Editing an antibody Fv against a DUF2783 protein

The target was a DUF2783 domain-containing protein from Tardibacter chloracetimidivorans.

Target sequence: MEVQMPKALTEDERHILKRLNGDVSTSDLVQMLFDLAGHLERDGQLACAKLASVAAMRLERQETSIH

Starting Fv, numbered sequentially along each chain: VH: QVQLQESGPGLVKPSETLSLTCAVSGYSINDEYVNGWIRQPPGKGLEWIGSILSRRKTTYNPSLKSRVTISVDTSKNQFSLKLSSVTAADTAVYYCAGSHFLEDTFDNWGQGTLVTVSS VL: QSVLTQPPSVSAAPGQKVTISCSGSSSNIGKYPVSWYQQLPGTAPKRLIYDNKPSSSGIPDRFSGSKSGTSATLGITGLQTGDEADYYCGTRDISGPIVFGGGTKLEIK

In silico complex, binder last:
């Protein structure tokens, strides 16, 4: 039986996190949430992946309904 | 009642781009639905081409990924397929399909449209 | 080549029962709900079964689905000549794609 150790951040993950500390457009944030959902799904966290997708879709819909 | 309907040219020349559109009624493609394309060569099985969640999150069949683009026009409630550099192997019935994104496979299918790739 | 494995054909007489198998892996059938599609000659596929339940209220109760481990089964009882069709299993794979079986032709003799 193998105990899972905390996962170190990849270079791509570090880059995304550094960008969040700066100016992030709503469109960029939507894309980051969809990318997170893909990562969560590949990691086997299916419910969390669907939640991230819902957040992305609703944020996107909110942006396009502003007049 | 949900309906999907494919449209586009039924004949495409080799090396050109196959382009199809699916008109959706009965749901908004912007309302947490997954839409996609499946094809079936004559006398053969089903092959998933790709899907789009909402209007930007795409997933493609790895064997086709370099040649495929799926896009959405939310104002028309339509989504489209472009498949570049076609050959005779791309001759198939093309189906558009959709489902709520919480389901992992398609519930609603169009009637299909035959696209023949021929000189 | 299909990712999911189905027998190429099965046959039975009217009124009998048949099962159609679908074999996959831990990355697909082992993780995601399985769907079964009926394709009558010259028509689009119709989803009969999703997650081992009728896909809609109009699906006859003689169609049933089950799953164990990395395998799924479509059961059809009370076979009618109108059931003669191709049947496909389908599911999602953890890598992202939707994957199908190669299809099973049901012949009613």

All structures and outcomes here were computed rather than measured, so every statement about binding is a prediction from a modeled interface.

1. The first mutant combined VH R55H with VL I94Y. VH Arg55, in CDR-H2, formed a salt bridge with target Glu60, while VL Ile94, in CDR-L3, rested against target Glu41 and Arg42. The pair came out behind the starting design, which remained the incumbent, in the prediction. The mutant could not be placed reliably on the target. Histidine is shorter than arginine and mostly uncharged, and tyrosine needs more room than isoleucine, but either edit could have been responsible.

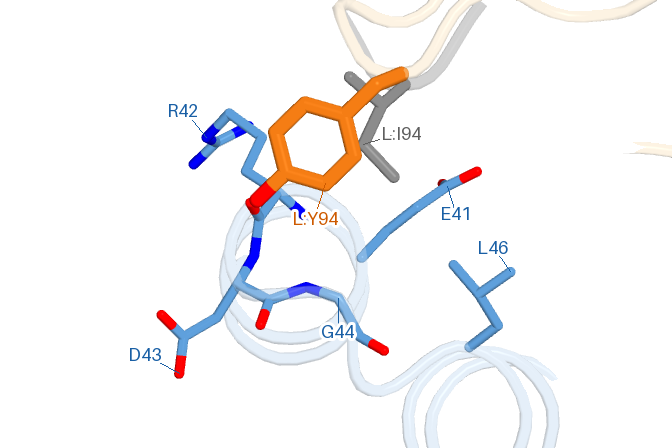
VL I94Y, laid onto the earlier design's pose near target Glu41, Arg42 and Leu46, with the old side chain gray, the new one orange and target residues blue. Throughout, dashed lines are the polar contacts of just the one model drawn; the text counts only contacts that most of the models share.

2. Next came VH D31A with VL R92M. VH Asp31, in CDR-H1, only grazed target Arg61, and VL Arg92, in CDR-L3, made a salt bridge with target Glu41. Predicted affinity was lower, and both edits were dropped. No dependable complex emerged. Each edit removed a charge that complemented the target, and losing the Glu41 bridge is a plausible cause, though it was not tested separately.

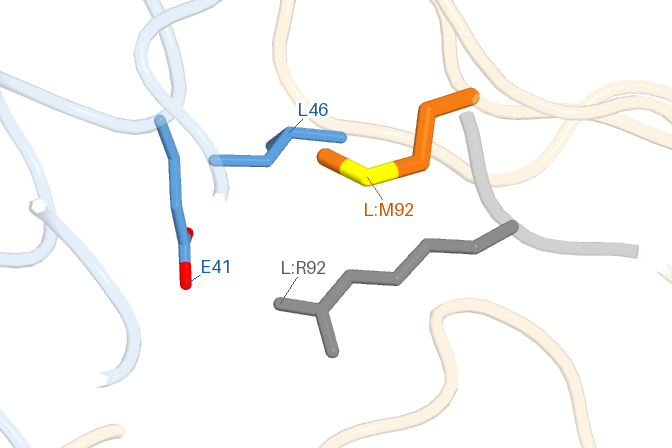
VL R92M beside target Glu41 and Leu46.

3. VH L102I changed a CDR-H3 leucine that lay against target Lys50. The edit was predicted to be neutral and was not kept. Isoleucine made the same contact, suggesting that either isomer can cover the lysine's hydrocarbon stem. Elsewhere, VH Arg56 gained a salt bridge to target Glu63, while VH Arg55 lost its bridge to Glu60 and VH Ser54 lost touch with target Met57.

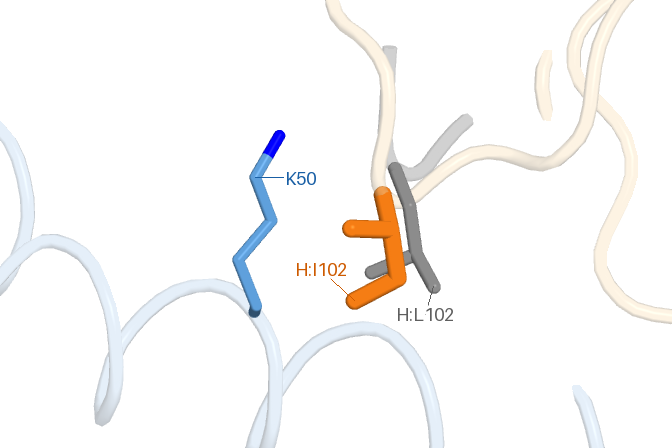
VH L102I beside target Lys50.

4. VL Y32F/R92K altered two residues that shared target Glu41. VL Tyr32, in CDR-L1, hydrogen-bonded to it and leaned on target Leu46, while VL Arg92 supplied the salt bridge. This mutant came out ahead in the prediction and became the incumbent. Phe32 gave up the hydrogen bond but stayed on Leu46, and Lys92 preserved the bridge. VH Asp104 now sat close to the like-charged Glu41. A ring and a positive charge apparently sufficed here, although the contacts do not explain the gain.

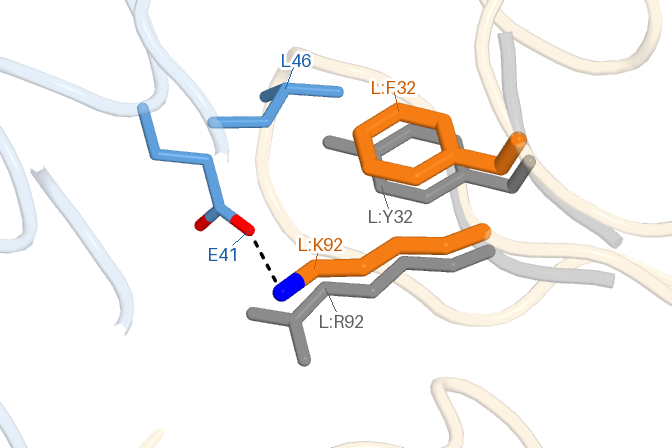
VL Y32F/R92K with target Glu41 and Leu46.

5. VH E32W replaced a CDR-H1 glutamate that lay along target Met57 and formed salt bridges with target Arg58 and Arg61. The edit was predicted to be deleterious, so the glutamate stayed. The modeled complex was too uncertain to read contacts from. Tryptophan probably cost the charge pairing with the arginines, and its large ring may also have crowded the helix surface.

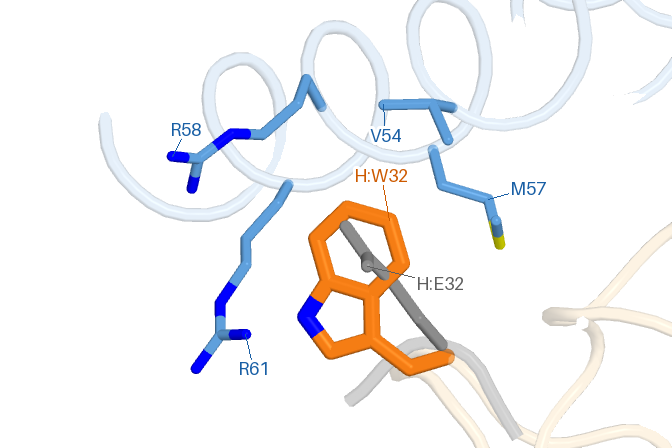
VH E32W among target Val54, Met57, Arg58 and Arg61.

6. VH R56S shortened a well-connected CDR-H2 residue. The arginine hydrogen-bonded to the side chain and backbone of target Ser27, touched Val30 and Phe34, and formed a salt bridge with Glu60. Predicted affinity was about the same, and the incumbent stood. Serine made a hydrogen bond to Glu60, and VH Glu32 picked up contact with target Arg58. The arginine's many contacts may have been worth little once the cost of immobilizing and desolvating it was paid.

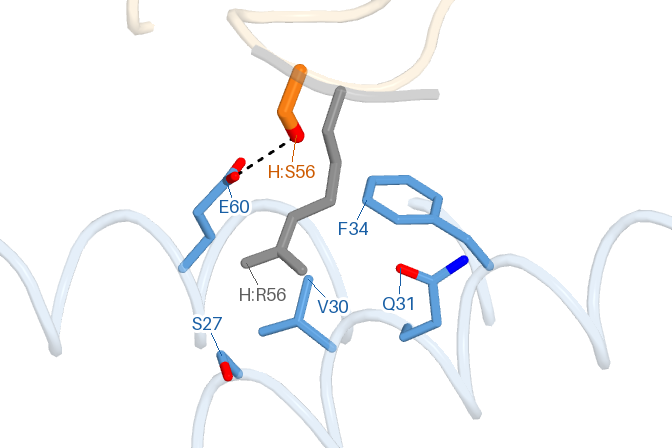
VH R56S with target Ser27, Val30, Gln31, Phe34 and Glu60.

7. VH N30T/E32S/R56E touched both CDR-H1 and CDR-H2. VH Asn30 lay against target Arg61 and made a backbone hydrogen bond to it, VH Glu32 paired with target Arg58 and Arg61, and VH Arg56 paired with target Glu60. The mutant came out far behind in the prediction and was discarded. Its position on the target was unresolved. Serine at 32 removed a charge facing the arginines, and glutamate at 56 would have put like charges together at Glu60, so the damage may have had several sources.

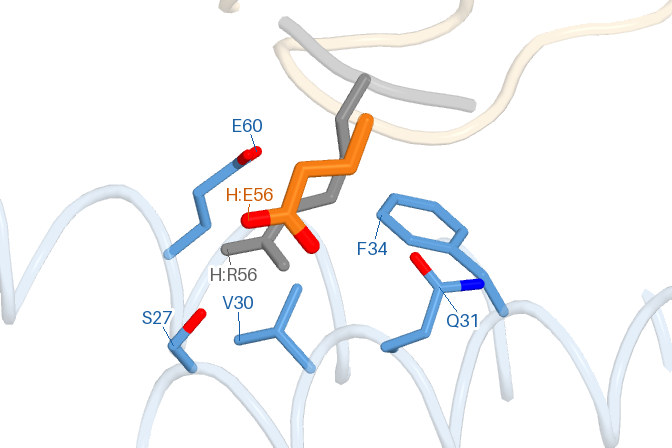
VH R56E near target Ser27, Val30, Phe34 and Glu60.

8. VH F101I edited a CDR-H3 phenylalanine that spread across target Lys50, Val54 and Met57, with a backbone hydrogen bond to Lys50. The edit was predicted to be beneficial and was carried forward. Isoleucine kept the backbone bond and settled against target Ser53 and Met57. VH Asp31 gained a salt bridge to target Arg61, VH Glu32 met Arg58, and VH Ser54 reached Phe34. Meanwhile, VH Leu53 and Ser54 left target Met57, and VH Arg55 eased away from Glu60. The smaller hydrophobic side chain may have let the loops seat better along the helix.

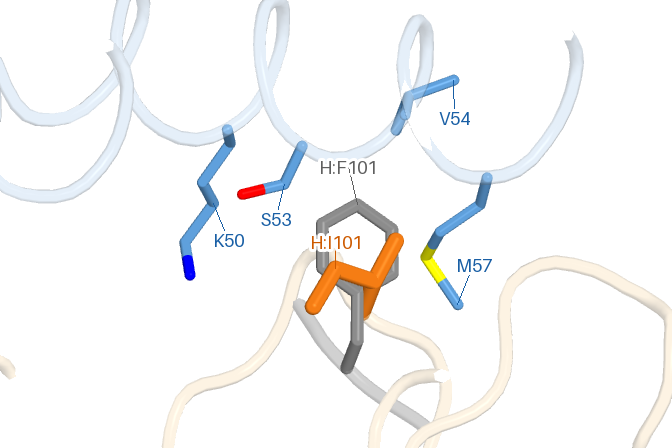
VH F101I against target Lys50, Ser53, Val54 and Met57.

9. VH D31W/L53Y introduced two aromatic rings. In the incumbent, VH Asp31 was bridged to target Arg61, and VH Leu53, in CDR-H2, touched target Phe34. Predicted affinity was far lower, and neither edit was kept. There was no trustworthy binding geometry to inspect. Tryptophan could not have preserved the salt bridge, and tyrosine may have put a hydroxyl in a nonpolar spot, but their effects cannot be separated.

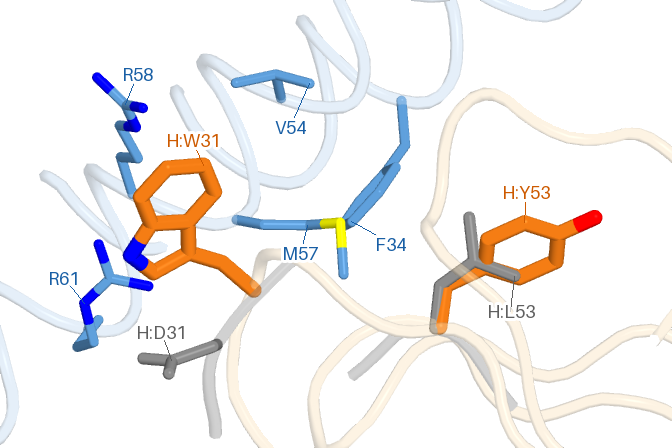
VH D31W/L53Y, laid onto the earlier design's pose near target Phe34, Met57, Arg58 and Arg61.

10. VH D104S removed a CDR-H3 charge with mixed surroundings: the aspartate formed a salt bridge with target Lys50 but also sat near target Glu41. The edit was predicted to be strongly deleterious, and the aspartate was retained. The mutant yielded no reliable pose. As this was a lone edit, the result suggests that pairing with Lys50 outweighed any repulsion from Glu41, though the aspartate may also have helped shape the loop.

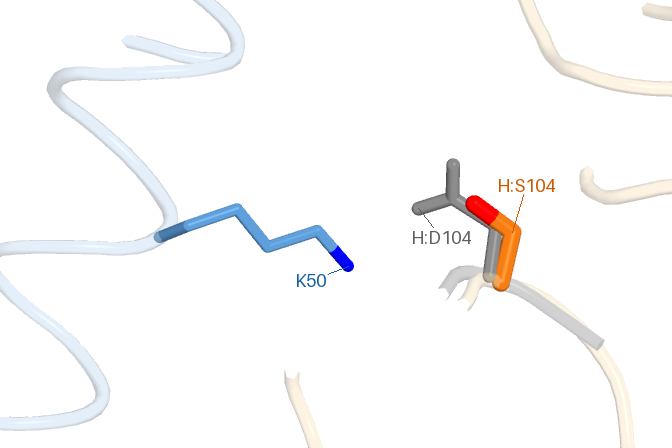
VH D104S beside target Lys50.

11. VH K57R exchanged one positive residue for another in CDR-H2, where the lysine lay against target Phe34. The mutant came out level with the incumbent in the prediction and was not adopted. Arginine touched the same ring and added no new partner, so either long side chain seemed able to do this job.

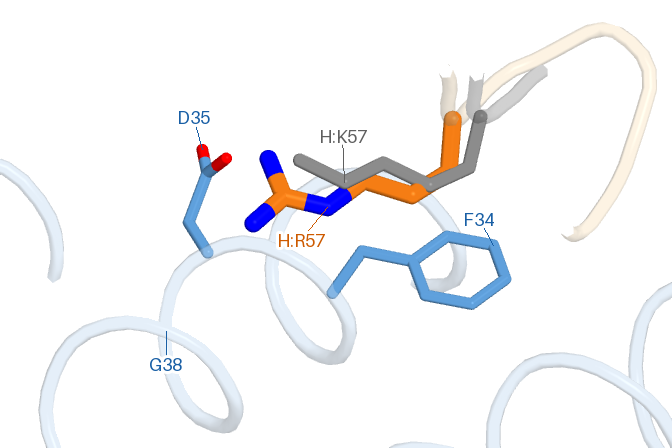
VH K57R near target Phe34, Asp35 and Gly38.

12. This mutant joined VH R55K/K57R to VL K31N. VH Arg55 by now only brushed target Glu60, VH Lys57 touched target Phe34, and VL Lys31, in CDR-L1, skimmed target Glu41, Gly44 and Leu46. Predicted affinity was lower, leaving the incumbent in place. Lys55 and Arg57 kept their predecessors' contacts, while Asn31 retained only a faint one with Leu46. Since K57R alone had been neutral, suspicion falls on the other edits. Removing a positive charge near Glu41 may have mattered, but such slight contact changes settle little.

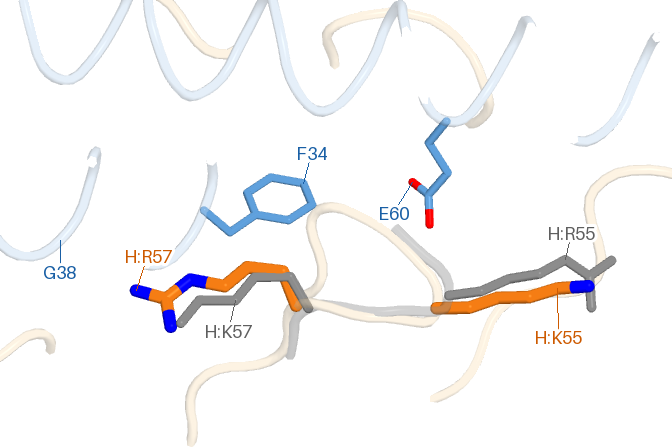
VH R55K/K57R with target Phe34, Gly38 and Glu60.

13. VH L53F/S54G/K57R reworked CDR-H2. All three original residues touched target Phe34, and VH Ser54 also hydrogen-bonded to target Glu60. The combination was predicted to be beneficial and became the incumbent. Phe53 and Arg57 both met Phe34, and Arg57 now formed a salt bridge with target Asp35. Gly54 made only light contact with target Met57 and Glu60, while VH Arg55 moved against Glu60 and gained a bridge to Glu63. K57R had made no Asp35 bridge on its own, so the new ring, the flexible glycine or both may have repositioned the loop.

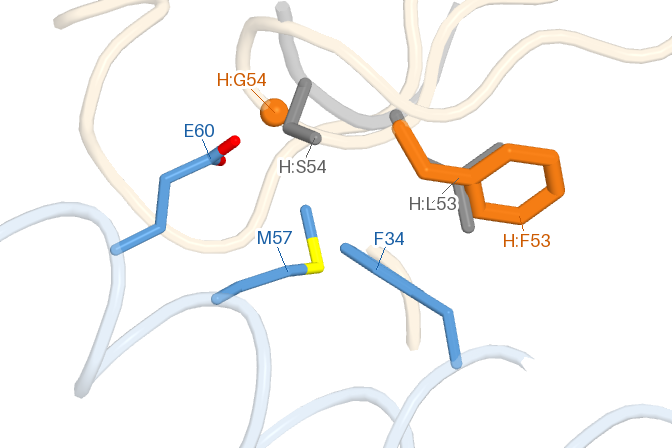
VH L53F/S54G with target Phe34, Met57 and Glu60.

14. VH R56S was tried again, now in the remodeled loop. Here the arginine hydrogen-bonded to target Ser27, touched Val30 and Glu60, and formed salt bridges with Glu60 and Glu63. Predicted affinity was higher, and the edit was kept. Ser56 hydrogen-bonded to target Gln31 and held Glu60 through both side chain and backbone, while VH Arg57 gained a hydrogen bond to Gln31. The same edit had been neutral in mutant 6, so its value apparently depended on the surrounding residues, which may now have brought the short serine within reach of more partners.

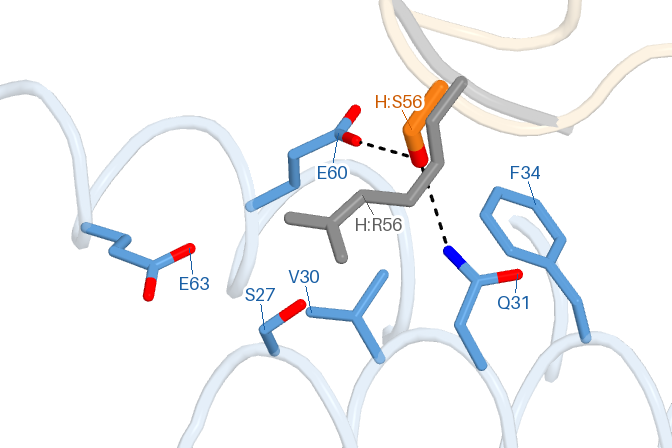
VH R56S with target Ser27, Gln31, Glu60 and Glu63.

15. VH R55I replaced an arginine that lay against target Glu60 and Thr64, hydrogen-bonded with Glu60, and formed a salt bridge with Glu63. The edit was predicted to be neutral, and arginine stayed. Isoleucine kept the packing and a backbone hydrogen bond to Glu60, but the salt bridge disappeared, as did the backbone bond from VH Ser56 to Glu60. In this loop, position 55 seemed to contribute more through shape and backbone than through charge.

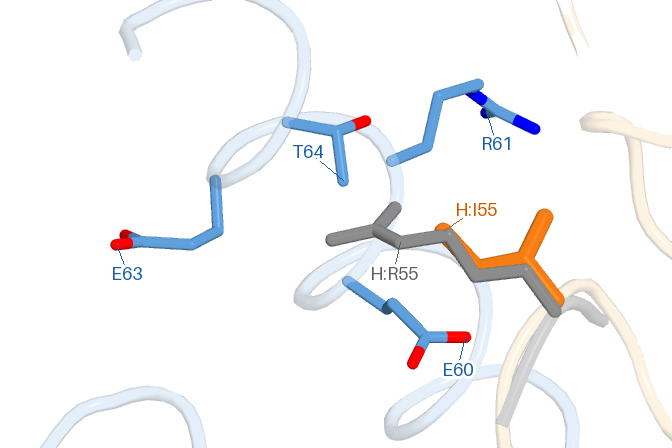
VH R55I with target Glu60, Arg61, Glu63 and Thr64.

16. In VH N30H/D31Y/G54P, the outgoing Asn30 rested on target Arg61, Asp31 was bridged to that same arginine, and Gly54 sat lightly by target Met57 and Glu60. The mutant came out far behind in the prediction and was set aside. It could not be positioned with any certainty. Tyrosine removed the charge facing Arg61, and proline may have forced an unsuitable backbone shape on CDR-H2, though no single edit can be blamed.

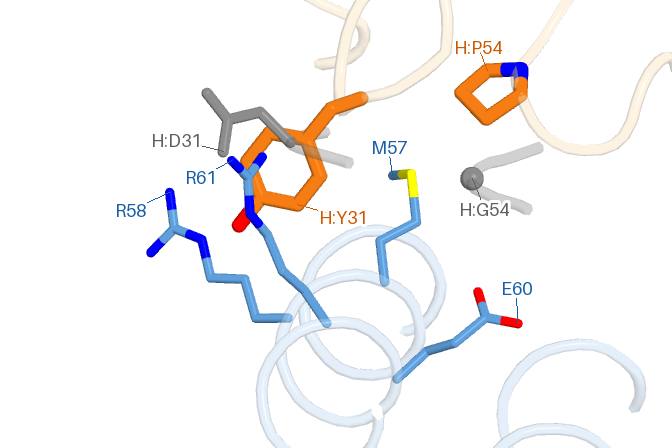
VH D31Y/G54P near target Met57, Arg58, Glu60 and Arg61.

17. VH E32Q/S56K/L102V spanned all three VH loops. Glu32 touched target Val54 and Met57 and was bridged to Arg58 and Arg61, Ser56 hydrogen-bonded to target Gln31 and Glu60, and Leu102 lay against target Lys50. Predicted affinity was far lower, and the incumbent held. Gln32 kept only the Val54 contact, while Lys56 and Val102 scarcely reached Glu60 and Lys50, respectively. VH Arg55 lost its Glu63 bridge and its hydrogen bond to the Glu60 backbone, and VH Arg57 lost its bond to Gln31. The interface seems to have loosened at several points at once.

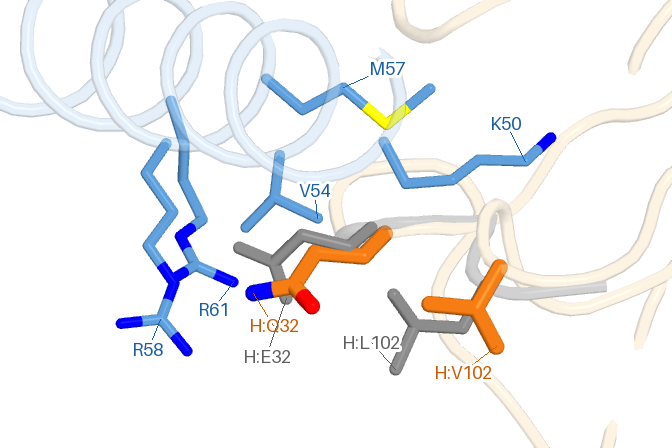
VH E32Q/L102V with target Lys50, Val54, Met57, Arg58 and Arg61.

The best design overall was mutant 14, carrying VH L53F/S54G/R56S/K57R/F101I and VL Y32F/R92K. It came out far ahead of the starting design in the prediction, with a moderately confident modeled interface.

Final Fv: VH: QVQLQESGPGLVKPSETLSLTCAVSGYSINDEYVNGWIRQPPGKGLEWIGSIFGRSRTTYNPSLKSRVTISVDTSKNQFSLKLSSVTAADTAVYYCAGSHILEDTFDNWGQGTLVTVSS VL: QSVLTQPPSVSAAPGQKVTISCSGSSSNIGKFPVSWYQQLPGTAPKRLIYDNKPSSSGIPDRFSGSKSGTSATLGITGLQTGDEADYYCGTKDISGPIVFGGGTKLEIK

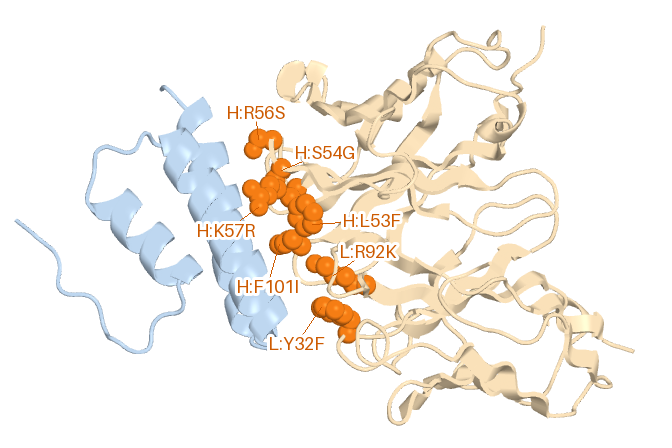
The final complex, with the target pale blue, the binder pale orange and the side chains that differ from the start as orange spheres.

On this target, the predictions favored acidic residues facing the basic stretch of helix: VH Asp104 for target Lys50, and VH Glu32 and Asp31 for target Arg58 and Arg61. The evidence was most direct for Asp104 and Glu32, where single edits lowered predicted affinity. Between them, medium-sized hydrophobic side chains were favored, with isoleucine at VH 101 against target Ser53 and Met57, and leucine or isoleucine at VH 102 against Lys50.

In CDR-H2, the favored arrangement put VH Phe53 and Arg57 on target Phe34, with Arg57 also reaching Gln31 and Asp35. These came as a set with VH Gly54, and in that setting a small polar serine at VH 56 served target Gln31 and Glu60 better than arginine. VH 55 accepted arginine or isoleucine. On the VL side, the predictions favored phenylalanine at 32 against target Leu46 together with lysine at 92 for Glu41, with Ile94 left beside Glu41 and Arg42.

The main things the predictions argued against were neutralizing the VH acids and putting bulky rings at VH 31 or 32. An acid at VH 56, proline at VH 54, tyrosine at VL 94 and loss of the positive charge at VL 31 or 92 also deserve caution, although each appeared only alongside other edits.